The target is a bacterial VapC family toxin, from a type II toxin-antitoxin system. Everything reported here, structures and outcomes alike, is computed; no assay has tested any of it.

Target sequence: MRRPPASLERRVKVCIEANEPVAMSAVVYAEIRSGIAIAGNPQRHVESFGRLRAWLPVDDWTVEAAEAYTDICAALKPTGNLIGAMDMLIAAHALALGATLVTNNEKEFGRVPGLKVENWTK

Starting antibody, heavy chain (HC) and light chain (LC), each numbered sequentially along the chain shown: VH: EVQLVQSGAEVKKPGESLKISCKGSGYNFKYEWMGWVRQMPGKGLEWMGVIYPFRSNTRYSPSFQGQVTISADKSISTAYLQWSSLKASDTAMYYCARTNWSLSGGKTDLYMDVWGKGTTVTVSS VL: QSVLTQPPSASGTPGQRVTISCSGSSSNIGSNYVYWYQQLPGTAPKLFIYRNDERPSGVPDRFSGSKSGTSASLAISGLRSEDEADYYCAARESSGLYAVFGTGTKVTVL

Co-folded model of the target and the binder:
């Protein structure tokens, strides 16, 4: 599976609407939280995620995100350029919001037409 | 190849309504912010507001909040600027401009990279 | 509406260097990127500088931007007659979800 258990020391994918606080997609929340659970809820990871959640809001995935998802599928599937299933949902969420997606995976997310992407791993 | 085609010049009387248009082509209209700029005769540029056509979410400069309505119809790649009751002081050139509203270097990036040719609006008694 | 202050005019002879200042505050230029637009007579504005000092494709490298504190500057080296235009700076206003333009500078080539 392309998503191993999440590490809270790694870059968090976030969406930034113009002049809005930084937030995490509920899909990213699910990725991180499920990775921790699959690893047996290691205390270090549970505590790190708890600290992150204290100051990073989570945005619900919406019907508008679902509509954007259909456009991404239509654009990428015929060219064979699909990205991972969870990444498709995350991209759709950011695109629907008109937001910039912050990620260290510029290569994959850069394939999504119209998606603004930034990398903070410098 | 990116083009913004604005509707023709308008001559109106105070109190009349008006809706002018800006049609985008050569890019994915519904997923790009569209802005509006006013330029009164012999004056400088004034940032009015922007819309994200996909969701129709809008943002206005404080000077224009409640003075105009920005809207879009993504099915025909068209943005609109609308007045319910024109004033003589609305006499101006109005530009639409594709707006980059994103994050770059950890800061909000907000600039207009492609401009329409403008619509002249004249309001006189 | 907040505005950024520019001198109303600037002039030079062909080949000279002309600079245009743009003065703002901590809530606009001080915290945000600066952009510059050229407006030739009778035409729409065109983006010339973004993110303080970057040029879009097609803008000559004799145009350069800079920012220091709450002020910014556009420099035109090797001034040419086609540079005669109005120039506007712009920046986002941190207190809201909008941008502001400068008052504009008319560049005249003597």
């Amino acid at each position: 599976m392309r998503r191993p258990p999440a590490s809270l020391e790694r870059r968090v994918k976030v969406c930034i609407e113009a002049n809005e606080p930084v937030a995490m997609s509920a899909v990213v929340y699910a990725e991180i939280r499920s990775g921790i659970a699959i690893a047996g809820n290691p205390q270090r990871h549970v505590e790190s995620f708890g600290r992150l959640r204290a100051w990073l809001p989570v945005d619900d995935w919406t019907v508008e995100a679902a509509e954007a998802y259909t456009d991404i599928c239509a654009a990428l599937k015929p060219t064979g350029n699909l990205i991972g299933a969870m990444d498709m949902l995350i991209a759709a969420h950011a695109l629907a919001l008109g937001a910039t997606l912050v990620t260290n995976n510029e290569k994959e997310f850069g394939r999504v037409p119209g998606l603004k992407v930034e990398n903070w791993t410098k | 190849e990116v083009q913004l085609v604005q509707s023709g010049a308008e001559v109106k009387k105070p109190g009349e309504s008006l809706k002018i248009s800006c049609k985008g082509s050569g890019y994915n209209f519904k997923y790009e912010w569209m802005g509006w700029v006013r330029q009164m005769p012999g004056k400088g540029l004034e940032w009015m507001g922007v819309i994200y056509p996909f969701r129709s979410n809008t943002r206005y400069s404080p000077s224009f909040q409640g003075q105009v309505t920005i809207s879009a119809d993504k099915s025909i790649s068209t943005a609109y600027l609308q007045w319910s009751s024109l004033k003589a002081s609305d006499t101006a050139m109005y530009y639409c401009a594709r707006t980059n509203w994103s994050l770059s270097g950890g800061k909000t990036d907000l600039y207009m990279d492609v401009w329409g040719k403008g619509t002249t609006v004249t309001v006189s008694s | 509406q907040s505005v950024l202050t520019q001198p109303p005019s600037a002039s030079g002879t062909p080949g000279q260097r002309v600079t245009i200042s743009c003065s703002g505050s901590s809530s606009n230029i001080g915290s945000n990127y600066v952009y510059w637009y050229q407006q030739l007579p009778g035409t729409a504005p065109k983006l010339f500088i973004y993110r303080n000092d970057e040029r879009p494709s097609g803008v000559p490298d004799r145009f350069s931007g800079s920012k220091s504190g709450t002020s910014a500057s556009l420099a035109i080296s090797g001034l040419r007659s086609e540079d005669e235009a109005d120039y506007y700076c712009a920046a986002r206003e941190s207190s809201g979800l909008y941008a502001v333009f400068g008052t504009g500078t008319k560049v005249t080539v003597l």

### HC Trp101Leu with LC Leu97Ala

In our computational screen, HC Trp101Leu together with LC Leu97Ala is predicted to strengthen binding relative to the reference, which at this point is the starting antibody. HC residue 101 sits in CDR-H3 and LC residue 97 in CDR-L3. The Trp packs against the target's Ala18 and the LC Leu against the target's Asn19, both in a loop, and the smaller replacements keep those same contacts. A plausible reading is that this loop offers small residues that do not need bulky partners, though the contacts alone do not explain the gain, and the two changes are not separated. Both enter the reference.

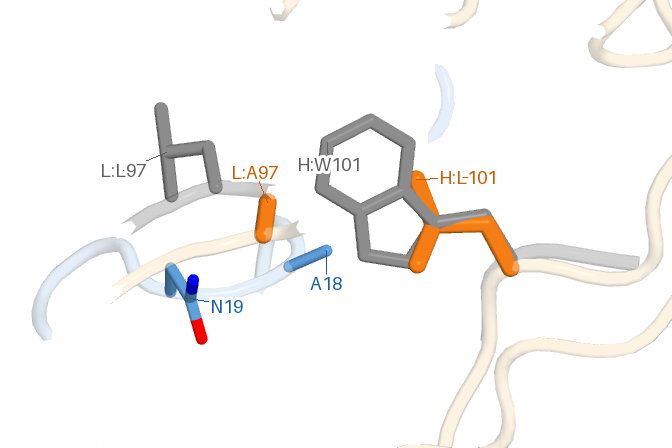
HC Trp101Leu and LC Leu97Ala beside the target's Ala18 and Asn19, with the old side chains in gray, the new ones in orange and the target's residues in blue. Only one of the repeated predictions is pictured each time, with dashes for its possible hydrogen bonds; the discussion ignores those that don't recur across predictions.

### HC Asn28Trp with HC Arg55Ile

According to the structural model, HC Asn28Trp combined with HC Arg55Ile increases binding to the target. Asn28, in CDR-H1, has no steady contact with the target, whereas Trp28 packs on the target's Asp71, Ala75 and Pro113. In CDR-H2, Arg55 rests on the target's Ala96 and Leu97; Ile55 keeps Leu97 and exchanges Ala96 for Glu64. The likely benefit is a large aromatic side chain covering surface that was previously left open, but the share owed to each change is unknown. The reference now carries Trp28 and Ile55.

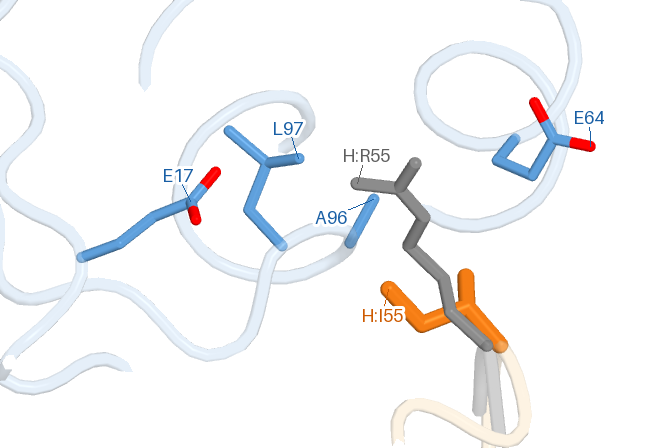
HC Arg55Ile near the target's Glu17, Glu64, Ala96 and Leu97.

### HC Ile55Leu, Gly105Arg and Gly106Thr with LC Gly96Ser

Once HC Ile55Leu, Gly105Arg and Gly106Thr and LC Gly96Ser are made, the mutant is expected to grip the target far more loosely than the reference does. Leu55 is not short of contacts: it packs on the target's Glu64, Ala96 and Leu97. The losses lie in CDR-H3. Gly105 gives up its backbone hydrogen bond to the target's Glu118, and Arg105 packs on Trp120 instead. Nearby, HC Leu103 loses both its backbone hydrogen bond to and its packing on the target's Thr100, and HC Ser102 leaves Lys116. Swapping Gly for a large, charged residue probably disturbs this loop. The reference is unchanged.

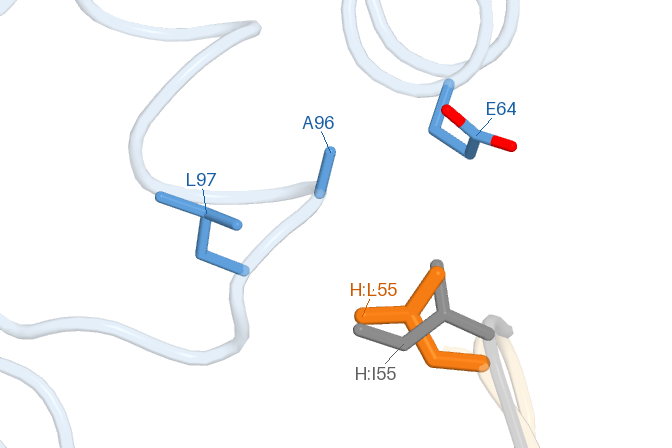
HC Ile55Leu near the target's Glu64, Ala96 and Leu97.

### HC Ile55Val, Arg59Asn, Leu103Tyr and Gly105Pro

In our computational screen, the combination of HC Ile55Val, Arg59Asn, Leu103Tyr and Gly105Pro is predicted to weaken binding severely. The whole pose shifts. Val55 keeps the target's Glu64 but loses Leu97. Arg59, in CDR-H2, forms a salt bridge with the target's Glu20, and Asn59, which carries no charge, cannot replace it. Tyr103 retains the backbone hydrogen bond to the target's Thr100 but now packs on Pro21 rather than Ile16, Thr100 and Trp120. Pro105 loses the backbone hydrogen bond to Glu118 and packs on Cys15 and Trp120. With four changes at once, no single one can be blamed, and the reference stands.

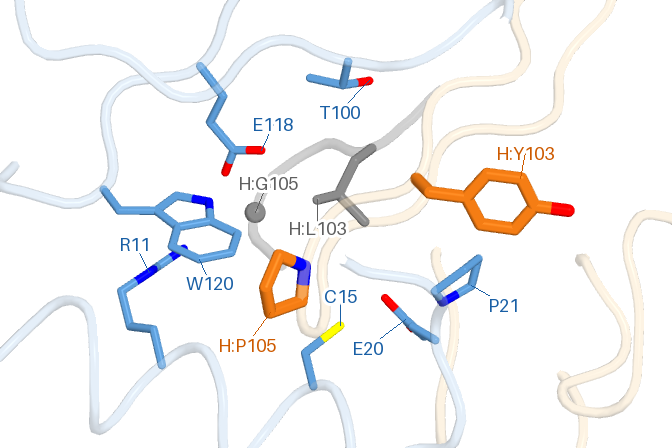
HC Leu103Tyr and Gly105Pro near the target's Arg11, Cys15, Glu20, Pro21, Thr100, Glu118 and Trp120.

### HC Leu103Tyr with HC Ser104Val

According to the structural model, HC Leu103Tyr paired with HC Ser104Val leaves binding to the target about the same. Both residues lie in CDR-H3. Leu103 packs on the target's Ile16, Thr100 and Trp120; Tyr103 holds on to Ile16 and Thr100, picks up Met1 and gives up Trp120. The backbone hydrogen bond to Thr100 survives. Residue 104 makes only slight contact with the target's Glu118, as Ser or as Val. One contact traded for another fits the even result. Neither change is carried forward.

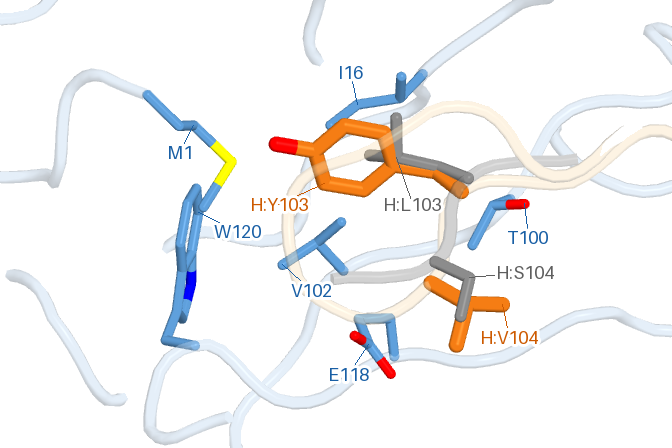
HC Leu103Tyr and Ser104Val near the target's Met1, Ile16, Thr100, Val102, Glu118 and Trp120.

### HC Trp28Phe with HC Glu32Trp

Once HC Trp28Phe and HC Glu32Trp are made, the mutant is expected to grip the target more loosely than the reference does. Both positions are in CDR-H1. The smaller Phe28 keeps the target's Asp71 and Pro113 but no longer reaches Ala75. Glu32 forms a salt bridge with the target's Lys116; Trp32 still packs on that lysine, but without the opposite charge. The salt bridge between HC Arg59 and the target's Glu20 disappears as well. Lost charge pairing is a reasonable explanation, though the effect of Phe28 is not isolated. The reference keeps Trp28 and Glu32.

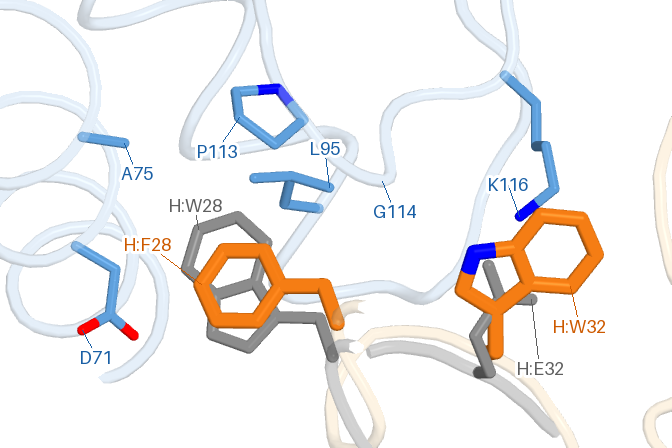
HC Trp28Phe and Glu32Trp near the target's Asp71, Ala75, Leu95, Pro113, Gly114 and Lys116.

### HC Trp28Phe with HC Ile55Phe

In our computational screen, HC Trp28Phe together with HC Ile55Phe is predicted to weaken binding greatly. In the reference, Trp28 packs on the target's Asp71, Ala75 and Pro113, while Ile55 packs on Glu64 and Leu97. For the mutant, the model finds no placement it can trust, so there are no new contacts to compare. Phe55 is bulkier than Ile and may not fit at that spot, but this is only a guess. The reference remains as it was.

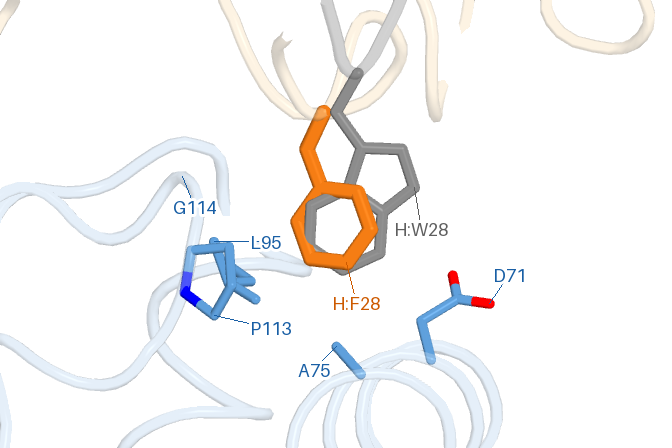
HC Trp28Phe near the target's Asp71, Ala75, Leu95, Pro113 and Gly114.

### HC Tyr31Asn with HC Leu101Gly

According to the structural model, HC Tyr31Asn combined with HC Leu101Gly decreases binding to the target by a large margin. Tyr31, in CDR-H1, packs on the target's Ala68, Asp71 and Leu95 and hydrogen-bonds to Asp71. Asn31 keeps only Leu95. In CDR-H3, Leu101 packs on the target's Ala18, and Gly101, having no side chain, makes no steady contact. The mutant therefore probably suffers from missing side-chain surface at two places, in proportions that cannot be told apart. Neither change is kept.

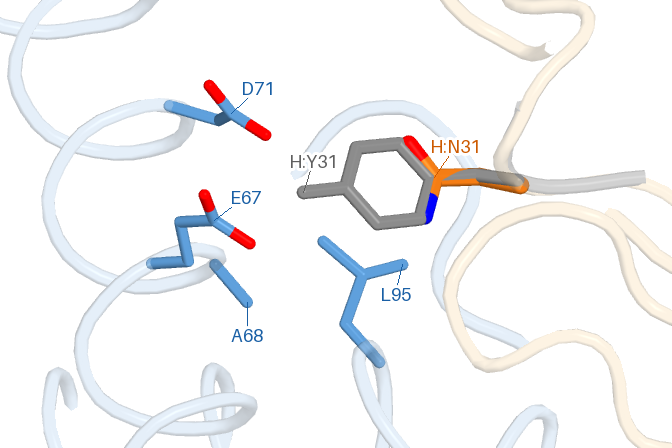
HC Tyr31Asn near the target's Glu67, Ala68, Asp71 and Leu95.

### HC Tyr31Ser, Tyr52Phe and Gly106Asp with LC Arg92Ser

Once HC Tyr31Ser, Tyr52Phe and Gly106Asp and LC Arg92Ser are made, the mutant is expected to grip the target far more loosely than the reference does. The antibody is modelled in a different pose altogether. Ser31 has no steady target contact. Tyr52, in CDR-H2, hydrogen-bonds to the backbone of the target's Leu95 and packs on Leu97 and Gly98; Phe52 instead lies against the target's Trp55. Asp106 and LC Ser92 also lack steady contacts. Ser is much smaller than Tyr, and Phe lacks the hydroxyl, so two anchors are probably weakened together. The reference does not change.

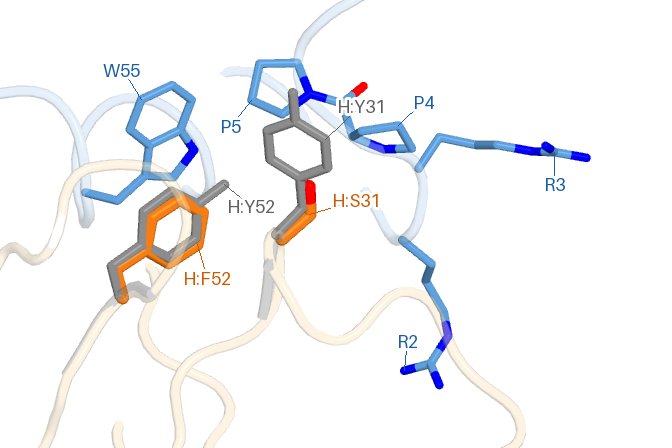
HC Tyr31Ser and Tyr52Phe, with the old binder laid onto the new pose, near the target's Arg2, Arg3, Pro4, Pro5 and Trp55.

### HC Leu103Tyr, Ser104Val and Gly106Arg with LC Ser95Gly

In our computational screen, the set HC Leu103Tyr, Ser104Val and Gly106Arg plus LC Ser95Gly is predicted to strengthen binding. Tyr103 packs on the target's Ile16, Glu20, Thr100 and Trp120 and keeps its backbone hydrogen bond to Thr100. Arg106 hydrogen-bonds to the backbone of the target's Trp120 and packs on it, despite lying near the like-charged Arg3. LC Gly95 makes only slight contact with Asn19. Elsewhere, HC Trp33 and Arg59 come to pack on Ala18 and HC Ile55 on Ala96, while Arg59 loses its salt bridge with Glu20. Since Tyr103 and Val104 as a pair change little, the gain probably depends on Arg106, LC Gly95 or their combination with that pair. All four changes join the reference.

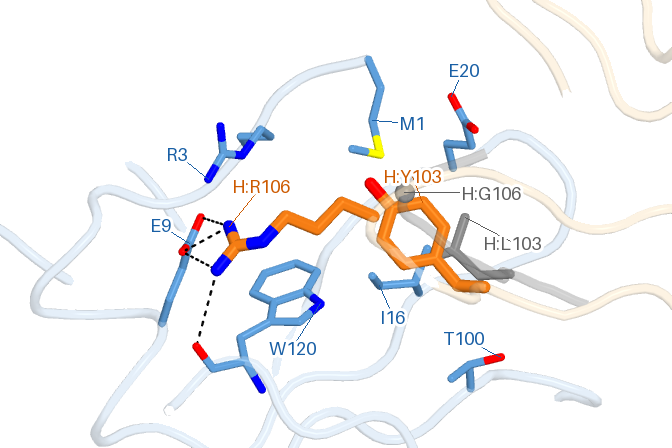
HC Leu103Tyr and Gly106Arg near the target's Met1, Arg3, Glu9, Ile16, Glu20, Thr100 and Trp120.

### HC Tyr31Val with LC Ala97Trp

According to the structural model, HC Tyr31Val paired with LC Ala97Trp decreases binding to the target sharply. Val31 still packs on the target's Leu95 but loses Ala68 and both contacts with Asp71. LC Ala97 packs on the target's Ala18 and makes a backbone hydrogen bond to Asn19; Trp97 packs on both residues without that hydrogen bond. HC Trp33 and Arg59 also leave Ala18, and HC Ile55 leaves Ala96. Val has neither the ring nor the hydroxyl of Tyr, which probably matters beside Asp71, but the bulky LC Trp may contribute too. The reference is retained.

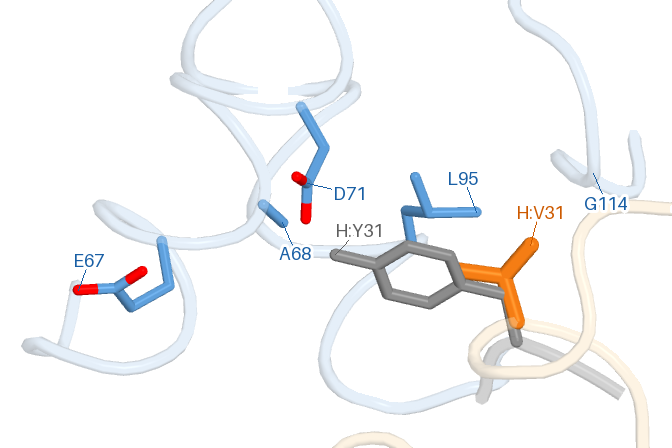
HC Tyr31Val near the target's Glu67, Ala68, Asp71, Leu95 and Gly114.

### HC Asn100Trp with LC Gly96Thr

Once HC Asn100Trp and LC Gly96Thr are made, the mutant is expected to grip the target far more loosely than the reference does. Asn100, in CDR-H3, makes only slight contact with the target's Lys116, and Trp100 packs on it firmly. HC Val104 also gains packing on Glu118. Against this, LC Thr96 loses a slight touch on Asn19, HC Trp33 and Arg59 lose Ala18, and HC Ile55 loses Ala96. These modest exchanges do not fully account for so large a predicted drop. The reference keeps Asn100 and LC Gly96.

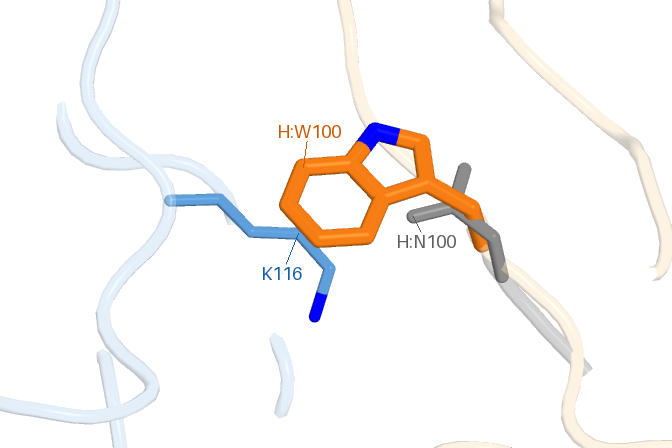
HC Asn100Trp near the target's Lys116.

### HC Tyr52Ser, Phe54Val and Leu101Val with LC Gly95Glu

In our computational screen, HC Tyr52Ser, Phe54Val and Leu101Val with LC Gly95Glu is predicted to weaken binding drastically. In the reference, Tyr52 holds the target's Leu95, Leu97 and Gly98, Phe54 packs on Glu64, Glu67, Ala68 and Ala96, and Leu101 packs on Ala18. All three HC replacements are smaller, so lost hydrophobic surface is a likely factor. The mutant has no reliably modelled pose, however, and its contacts cannot be read. Nothing is carried forward.

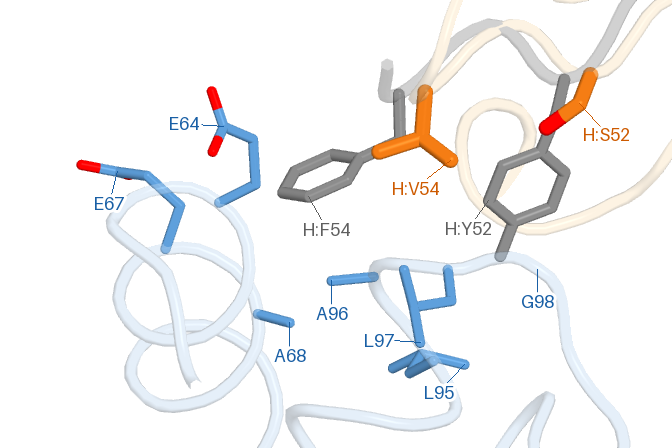
HC Tyr52Ser and Phe54Val near the target's Glu64, Glu67, Ala68, Leu95, Ala96, Leu97 and Gly98.

### HC Tyr52Gln with HC Tyr103Arg

According to the structural model, HC Tyr52Gln combined with HC Tyr103Arg decreases binding to the target very markedly. Again the model cannot place the mutant with confidence. Both changes remove an aromatic ring from a contact site: Tyr52 from the target's Leu97 and Gly98, Tyr103 from Ile16, Glu20, Thr100 and Trp120. Gln and Arg are more polar and probably suit the greasy parts of these sites poorly. The reference holds.

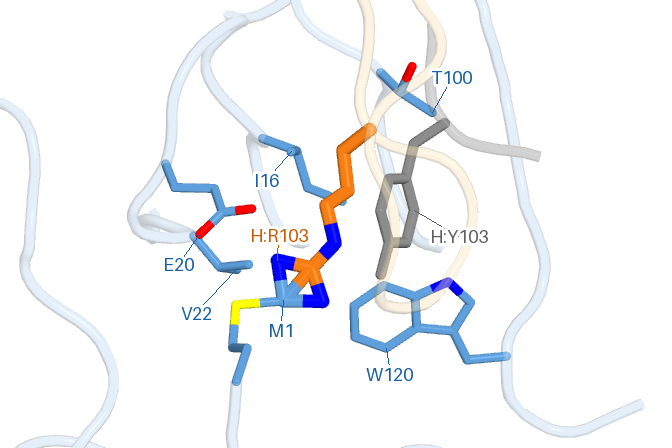
HC Tyr103Arg near the target's Met1, Ile16, Glu20, Val22, Thr100 and Trp120.

### HC Phe54Ile with HC Tyr103Thr

Once HC Phe54Ile and HC Tyr103Thr are made, the mutant is expected to grip the target more loosely than the reference does. Ile54 keeps the target's Glu64, Glu67 and Ala96 but loses Ala68. Thr103 keeps its backbone hydrogen bond to Thr100, yet its side chain packs only on Ile16. HC Lys30 gains a salt bridge with the target's Glu67, and HC Trp28 adds Ala75 and Leu95, which evidently does not compensate. The smaller side chains probably cover too little of the target. Phe54 and Tyr103 stay.

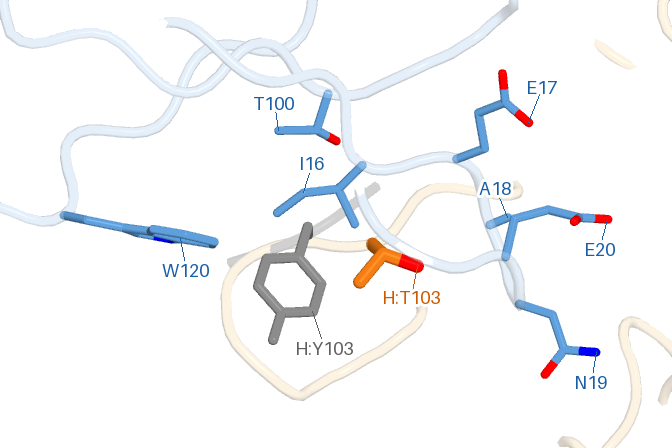
HC Tyr103Thr near the target's Ile16, Glu17, Ala18, Asn19, Glu20, Thr100 and Trp120.

### HC Tyr31Phe, Tyr52Phe, Tyr103Trp and Gly105Leu

In our computational screen, HC Tyr31Phe, Tyr52Phe, Tyr103Trp and Gly105Leu together are predicted to weaken binding by a wide margin. The first two changes remove only a hydroxyl each, but in the reference those side chains hydrogen-bond to the target's Asp71 and to the backbone of Leu95. Gly105 supplies a backbone hydrogen bond to Glu118. The mutant's pose is too uncertain to show which of these is lost, so the cause stays open. The reference is kept.

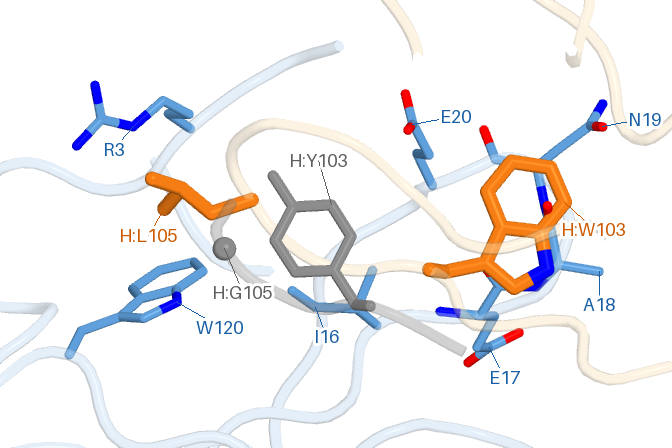
HC Tyr103Trp and Gly105Leu, with the mutant laid onto the earlier design's pose, near the target's Arg3, Ile16, Glu17, Ala18, Asn19, Glu20 and Trp120.

### HC Trp28Asn with HC Tyr52Phe

According to the structural model, HC Trp28Asn paired with HC Tyr52Phe greatly decreases binding to the target. Trp28 packs on the target's Asp71 and Pro113, and Asn28 has no steady contact. Phe52 keeps its packing on Leu97 and Gly98 but loses the hydrogen bond to the backbone of Leu95, as expected without a hydroxyl. HC Ile55 also leaves Ala96, Arg59 leaves Ala18, and Thr108 loses a hydrogen bond to Glu20. Both changes probably cost something. The reference is left unaltered.

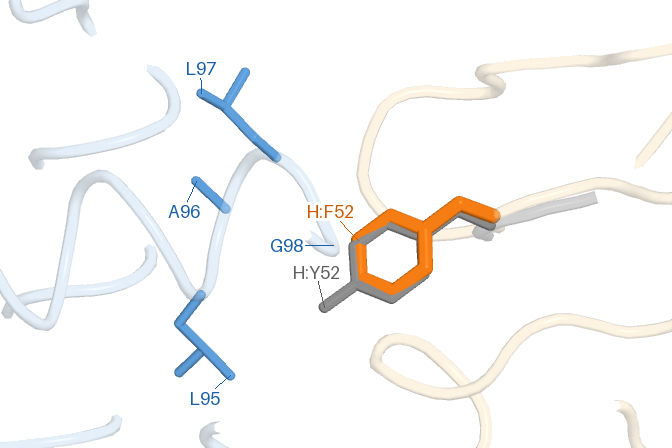
HC Tyr52Phe near the target's Leu95, Ala96, Leu97 and Gly98.

### The final design

The best design overall is the reference formed when HC Tyr103, Val104 and Arg106 and LC Gly95 joined HC Trp28, Ile55 and Leu101 and LC Ala97. It is predicted to bind far more strongly than the starting antibody.

Final sequence: VH: EVQLVQSGAEVKKPGESLKISCKGSGYWFKYEWMGWVRQMPGKGLEWMGVIYPFISNTRYSPSFQGQVTISADKSISTAYLQWSSLKASDTAMYYCARTNLSYVGRKTDLYMDVWGKGTTVTVSS VL: QSVLTQPPSASGTPGQRVTISCSGSSSNIGSNYVYWYQQLPGTAPKLFIYRNDERPSGVPDRFSGSKSGTSASLAISGLRSEDEADYYCAARESGGAYAVFGTGTKVTVL

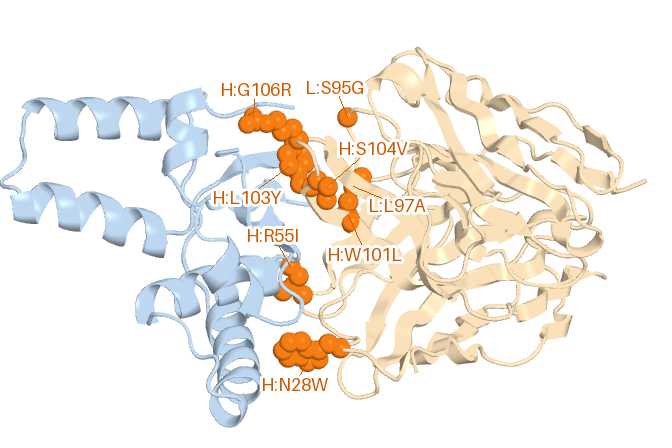
The whole final complex, with the target in pale blue, the binder in pale orange and the side chains that differ from the start as orange spheres.

### What this target wants from a binder

The predictions favor aromatic residues with a hydroxyl at HC 31 and 52. Tyr31 meets the target's Ala68, Asp71 and Leu95, and Tyr52 meets Leu95, Leu97 and Gly98. Every replacement tried at either position falls far behind, even Phe, though always alongside other changes.

Around them, the target's helices favor hydrophobic cover: Trp at HC 28, Phe at 54 and Ile at 55. Smaller or polar substitutes at 28 and 54 appear only in weaker mutants, as do Leu, Val and Phe at 55. Charge matters too. HC Glu32 pairs with the target's Lys116, and HC Lys30, never varied, pairs with Asp71.

In CDR-H3, Gly105 is best left alone, since Arg, Pro and Leu there all accompany large predicted losses. Position 103 accepts Leu or Tyr, while Arg, Thr and Trp appear only in weaker mutants. Arg106 seems useful beside the target's Trp120, whereas Thr and Asp at that position do not appear in any improved mutant.

Near the target's Ala18 and Asn19, modest side chains are favored: Leu at HC 101 and Ala at LC 97. Gly or Val at the first, and Trp at the second, coincide with large losses. Because changes were nearly always made in company, these are preferences to test singly, not settled rules.